Variants of a nanobody against an acyl-CoA-binding protein

The target was the acyl-CoA-binding protein from Glomeraceae: MTDINRSAEFDAAAKEFEEVVKNHNPSDEDKLEGYALFKQGSFGDNTKPEPGFFARTDKAKWNAYNTKKGITPEDAQKQYVDFVAKMKEKYGS

The starting nanobody, numbered sequentially along its chain, was: QLQLVESGGGLVQAGGSMRLSCAASRNIYLDTMGWHRQAPGKQRELVAKIVLTIIDYADSVKGRFTISRDNTKNTVYLQMNSLKVEDTAVYYCAAEVFFSLPEYWGQGTQVTVSS

Predicted starting complex, target first:
Amino acid sequence: MTDINRSAEFDAAAKEFEEVVKNHNPSDEDKLEGYALFKQGSFGDNTKPEPGFFARTDKAKWNAYNTKKGITPEDAQKQYVDFVAKMKEKYGS
Amino acid sequence: QLQLVESGGGLVQAGGSMRLSCAASRNIYLDTMGWHRQAPGKQRELVAKIVLTIIDYADSVKGRFTISRDNTKNTVYLQMNSLKVEDTAVYYCAAEVFFSLPEYWGQGTQVTVSS
């Protein structure tokens, strides 16, 4: 199994997004978008089976992650960096 | 690395109430937090799970138990009302970290409901 390389910019953006979340508590939608891009950039395509209907917490995370299927890890990392920059501007980091 | 410490367990009479606490060693703002329980001779089961503003409960506890989170204290709570003997179990706090897959577990707290 080949490890997916994380860029220094991607790792820095993850730390920055944690601060945005801590200081501003973004909407659930923005948090899930960040989650999805981070997972795609770190691990590639979602391979987990869809959770059952009544597992709403698991389903929300699965759905978000699944929307990024097909994006290469490298591109997802770039999109994550851009996303975090947008969040910093939107919420005033 | 995340450490979770449960507290608040003990002996309570059926029909009573108890609140469990789970203190985390760092902020849990993005994490999926949950409570599980294991009765003697049974498999561990999910009791309640919270991520963002989304909450799931096991059918057996709906209407009686409430999960909540205080991010300023890095603490998750389980308020248990209308307790039944069947609720007797070791209760575990668990976390799924936002940026990785590993689960972290507390050591558990015993809840015993007497008739």

All structures and outcomes described here were computed, and none was measured.

The first round tested D56S in the binder's CDR2. Asp56 lay against target Ala55, Arg56 and Thr57, with hydrogen bonds to the latter two and a salt bridge to Arg56. Following D56S, the target was predicted to be bound worse than by the parent sequence, meaning the best design so far. No reliable pose emerged, perhaps because serine lacked the charge and reach for that network.

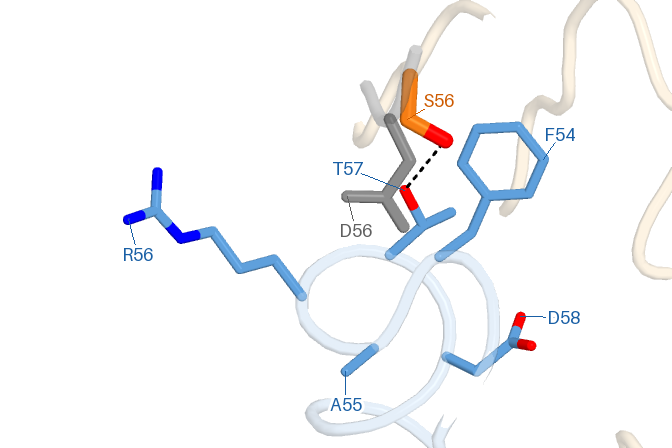
D56S beside target Ala55, Arg56 and Thr57, with the old side chain gray, the new one orange and target residues blue. In every panel, a dashed line is a polar contact in that particular model; the description keeps to bonds found in a majority of the models.

L101R replaced a CDR3 leucine that only grazed target Lys39 and Lys48. With it, the binder was modelled as binding less tightly. Its placement was uncertain, and repulsion between arginine and the two lysines was a plausible cause.

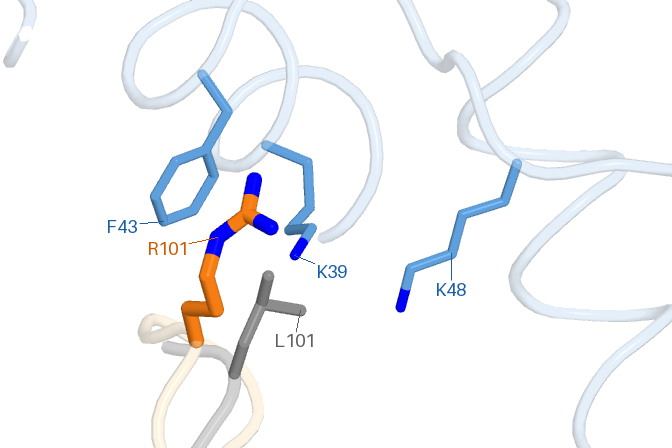
L101R near target Lys39, Phe43 and Lys48.

K49A shortened a CDR2 lysine that rested on target Thr57 and formed a salt bridge with Asp58. In a word, the prediction was worse. The complex could not be modelled with confidence, which suggested that the charge pair helped position the binder.

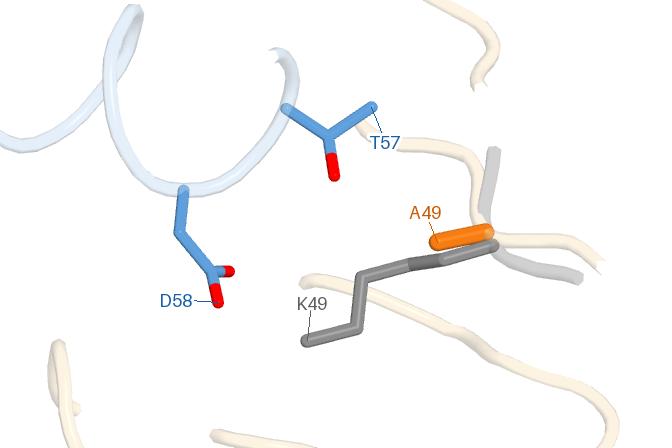
K49A near target Thr57 and Asp58.

T32K changed a CDR1 threonine that was hydrogen-bonded to target Lys61. Following this replacement, the target was expected to be bound less well. No dependable arrangement was found, probably because a long, positive side chain now faced another lysine.

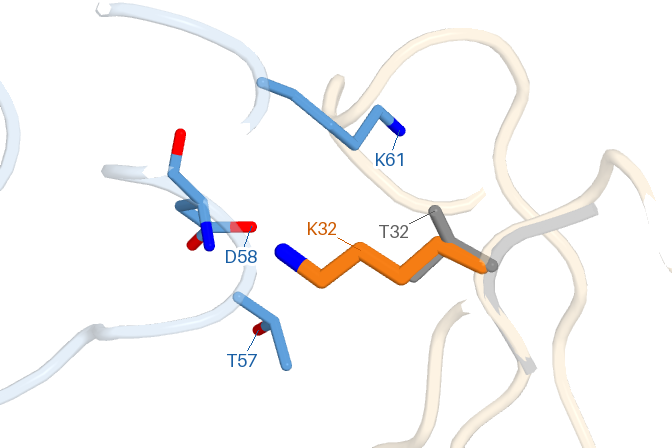
T32K, laid onto the parent's pose, near target Thr57, Asp58 and Lys61.

T53I altered a CDR2 threonine that leaned on target Asp28 and hydrogen-bonded to it through both backbone and side chain. With isoleucine, the computed binding was weaker. The pose was doubtful, and the likely loss was the hydroxyl that had partnered the carboxylate.

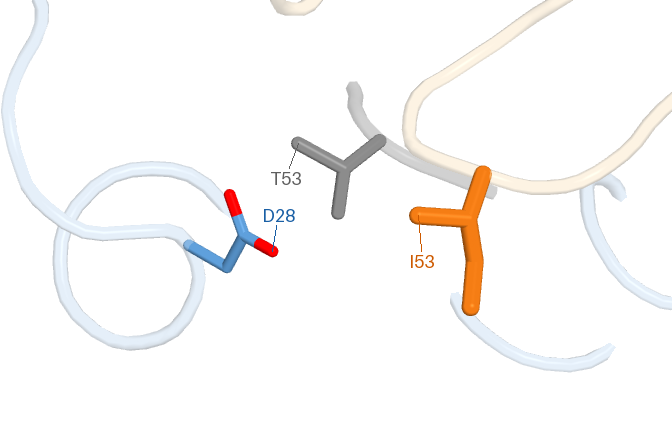
T53I beside target Asp28.

Y29H exchanged a CDR1 tyrosine that lay against target Val21 and Lys22. The predicted effect was about neutral, and the parent sequence was retained. Histidine kept both contacts and added a hydrogen bond to the Lys22 backbone, which may have merely compensated for its smaller ring.

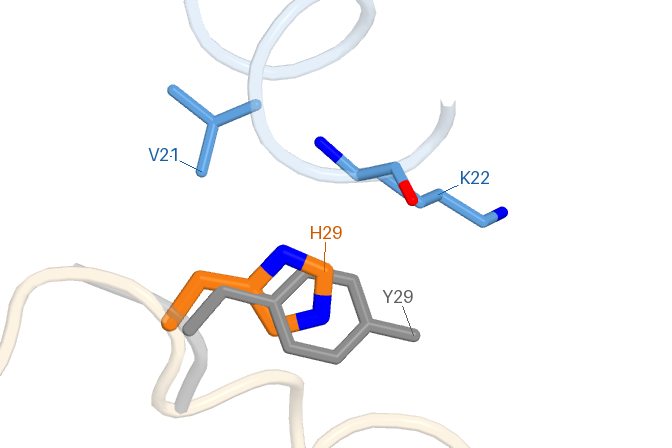
Y29H beside target Val21 and Lys22.

D56E returned to the binder aspartate that gripped target Arg56 and Thr57. Following it, the target was predicted to be held less well. No convincing pose remained although the charge was conserved, implying that one extra methylene put the carboxylate out of register.

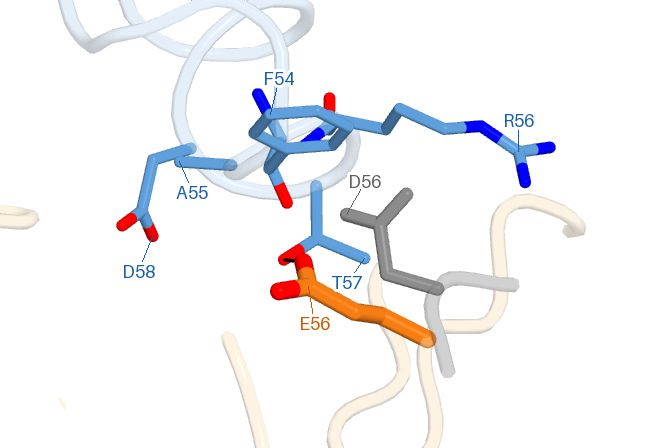
D56E near target Ala55, Arg56 and Thr57.

D56T put threonine in place of the same aspartate, opposite target Arg56 and Thr57. With it, the binder was expected to bind less tightly, and its position was again unresolved. Together, the three replacements suggested that this site needed both the charge and the length of aspartate.

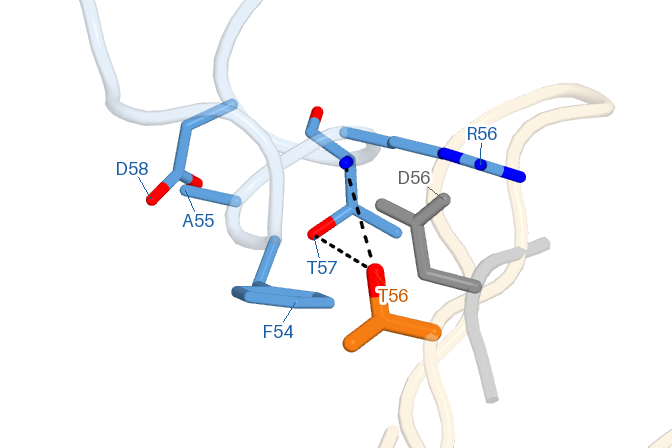
D56T near target Ala55, Arg56 and Thr57.

Y29R revisited the binder tyrosine on target Val21 and Lys22. The computed verdict was worse. The model gave no trustworthy complex, possibly because arginine brought positive charge near target Lys22 and Lys31.

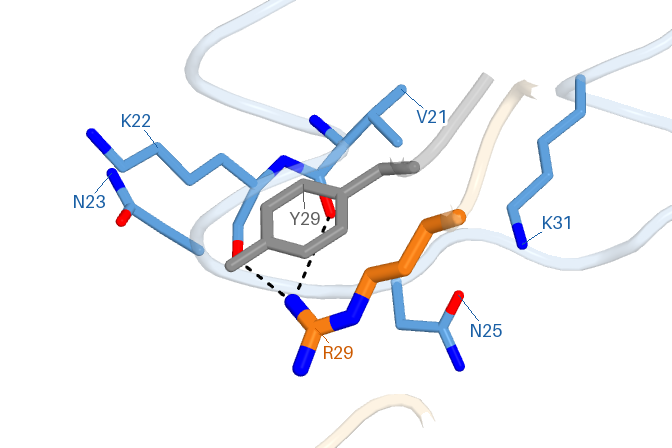
Y29R near target Val21, Lys22, Asn25 and Lys31.

V51F enlarged a CDR2 valine that touched target Thr57 and Lys61. Following V51F, the target was predicted to be bound far better, and the variant became the parent sequence. Phenylalanine kept both contacts and reached target Leu32, while binder Phe98 gained contact with target Phe38. The ring probably filled space between helices that valine had left open.

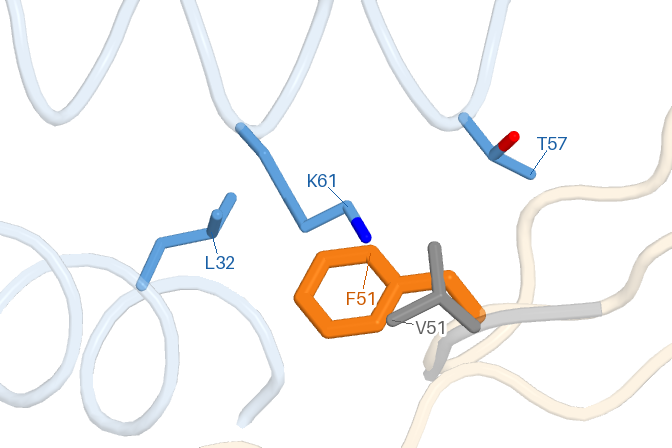
V51F among target Leu32, Thr57 and Lys61.

E96R reversed the charge of a CDR3 glutamate that formed a salt bridge with target Lys61 but also lay near Asp58. With arginine, the binder was modelled as binding far less tightly. It had no reliable pose, suggesting that pairing with Lys61 mattered more than relieving repulsion from Asp58.

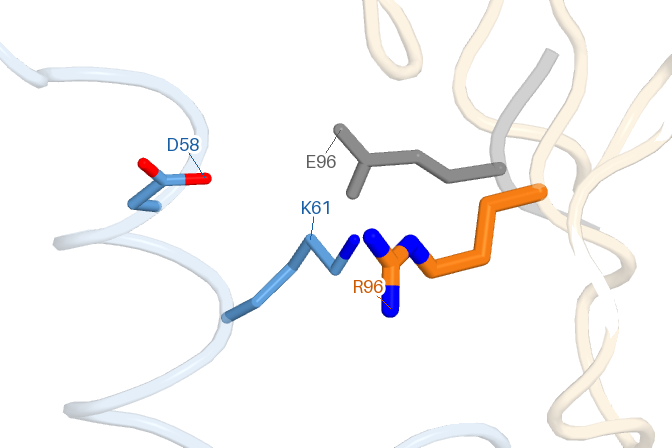
E96R near target Asp58 and Lys61.

L30N replaced a CDR1 leucine nestled against target Phe17, Val21 and Lys31. The prediction, in short, was far worse. Asparagine only brushed target Lys31 and Tyr35, and the binder shifted. Its Phe98 traded target Tyr35 for Lys39 and Phe43, its Phe99 left target Phe38, and its Thr53 lost the backbone hydrogen bond to target Asp28. Leucine had apparently been a hydrophobic anchor that a polar amide could not replace.

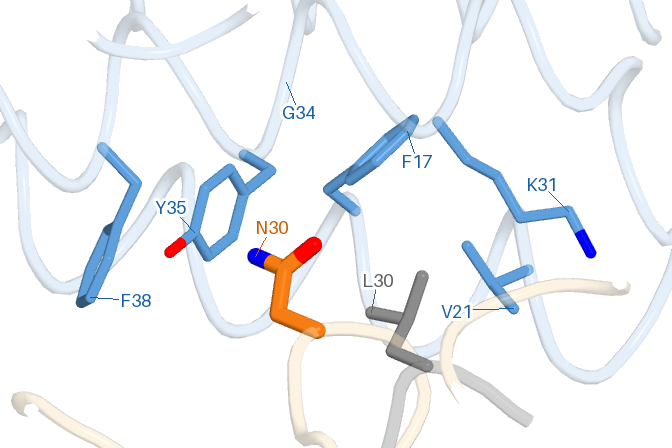
L30N near target Phe17, Val21, Lys31 and Tyr35.

L52D changed a CDR2 leucine that covered target Asp28, Lys31 and Leu32. Following it, the target was expected to be bound far worse. The binder could not be placed with confidence, presumably because aspartate removed nonpolar surface and set a like charge beside Asp28.

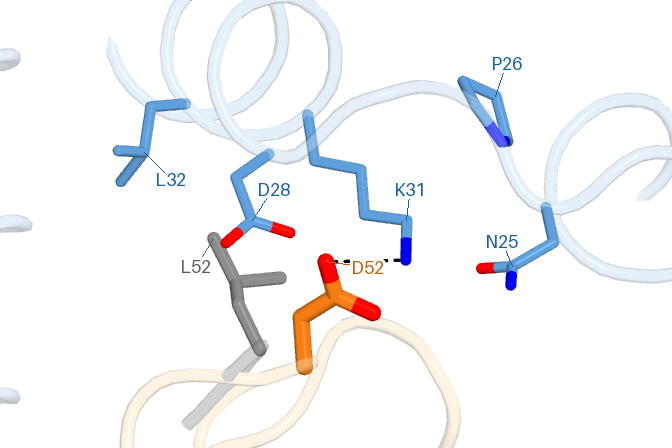
L52D near target Asp28, Lys31 and Leu32.

Y29Q put glutamine in place of the binder tyrosine on target Val21 and Lys22. With it, the computed binding was tighter, and the replacement joined V51F in the parent sequence. Glutamine kept the Val21 contact and hydrogen-bonded to target Asn25, though it left Lys22 and binder Thr53 lost its packing against target Asp28. A flexible, neutral amide may have reached a partner that histidine missed, without the charge of arginine.

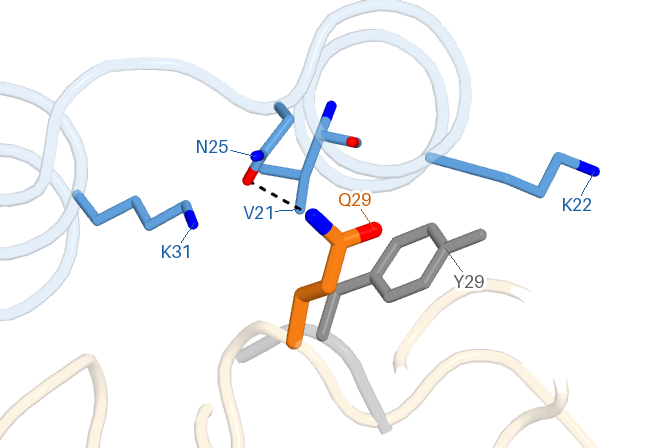
Y29Q near target Val21, Lys22 and Asn25.

P102A replaced a CDR3 proline that had no lasting contact with the target. In a word, the prediction was better, and the replacement was carried forward. Alanine made no consistent contact either, so contacts did not explain the gain, although removing proline may have let the loop settle differently.

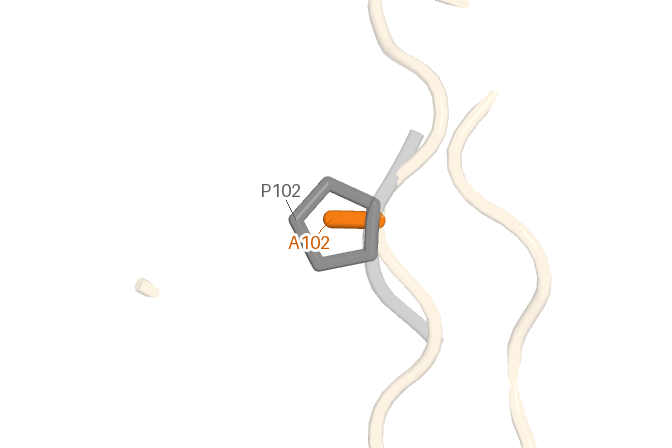
P102A, with no target residue close enough to be drawn.

F99Y added a hydroxyl to a CDR3 phenylalanine seated against target Ala14, Glu18 and Phe38. Following it, the target was predicted to be bound worse than by the parent sequence. Tyrosine kept Glu18 and Phe38 but lost Ala14, perhaps because the hydroxyl fitted poorly at that nonpolar spot.

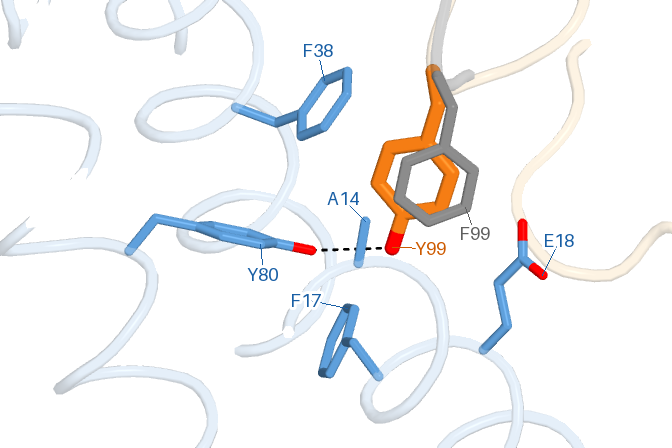
F99Y among target Ala14, Phe17, Glu18 and Phe38.

S100V altered a CDR3 serine in glancing contact with target Phe38, Lys39 and Phe43. With valine, the binder was expected to bind less tightly. Valine found no regular partner, binder Phe98 gained contact with target Phe38, and binder Thr53 lost its backbone hydrogen bond to target Asp28. The branched side chain may have acted indirectly, by reshaping the loop.

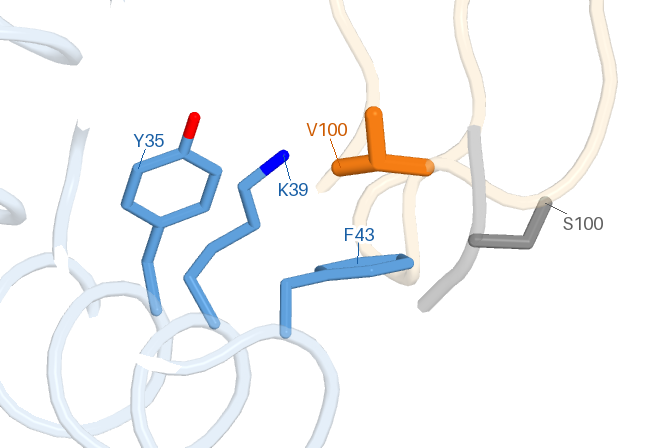
S100V near target Tyr35, Lys39 and Phe43.

The next round tested I54E, at a CDR2 isoleucine lying on target Arg56 and Thr57. The computed verdict was far worse. Glutamate kept both contacts, but binder Thr53 lost its hydrogen bonds to target Asp28, and binder Gln29 switched from target Asn25 to Lys31. Binder Asn27 and Phe51 also came to touch target Lys22 and Ala60, respectively. A charge in this packed position probably disturbed the seating of the loops, despite the nearby arginine.

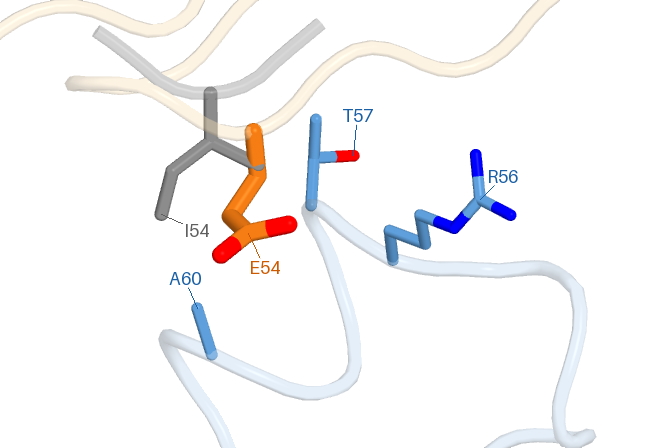
I54E beside target Arg56, Thr57 and Ala60.

The best design of the series carried Y29Q+V51F+P102A. It had a confidently modelled interface and was predicted to bind far better than the start: QLQLVESGGGLVQAGGSMRLSCAASRNIQLDTMGWHRQAPGKQRELVAKIFLTIIDYADSVKGRFTISRDNTKNTVYLQMNSLKVEDTAVYYCAAEVFFSLAEYWGQGTQVTVSS

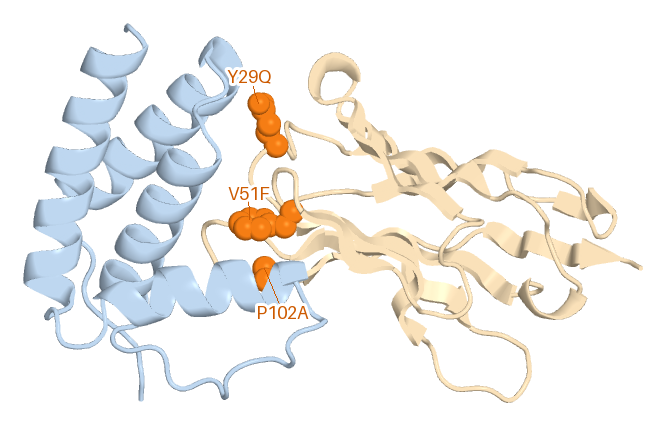
The final complex, with the target pale blue, the binder pale orange and the side chains that differ from the start as orange spheres.

The predictions favored a binder with nonpolar side chains against the target's helices: Leu30 on target Phe17 and Val21, Leu52 on target Lys31 and Leu32, Ile54 on target Arg56 and Thr57, and Phe99 on target Ala14 and Phe38. The largest predicted gain came from an aromatic ring at binder position 51, spanning target Leu32, Thr57 and Lys61.

They also favored closely matched polar partners. Binder Asp56, Lys49 and Glu96 paired with target Arg56, Asp58 and Lys61, respectively, and binder Thr32 and Thr53 hydrogen-bonded to target Lys61 and Asp28. Neutral glutamine suited binder position 29, and alanine was preferred to proline at 102. The changes to avoid in the binder were positive charge near the target's lysines, polar or charged groups at the nonpolar anchors, valine at 100, loss of the polar partners at 49 and 53, and any alteration of the charge or length of Asp56.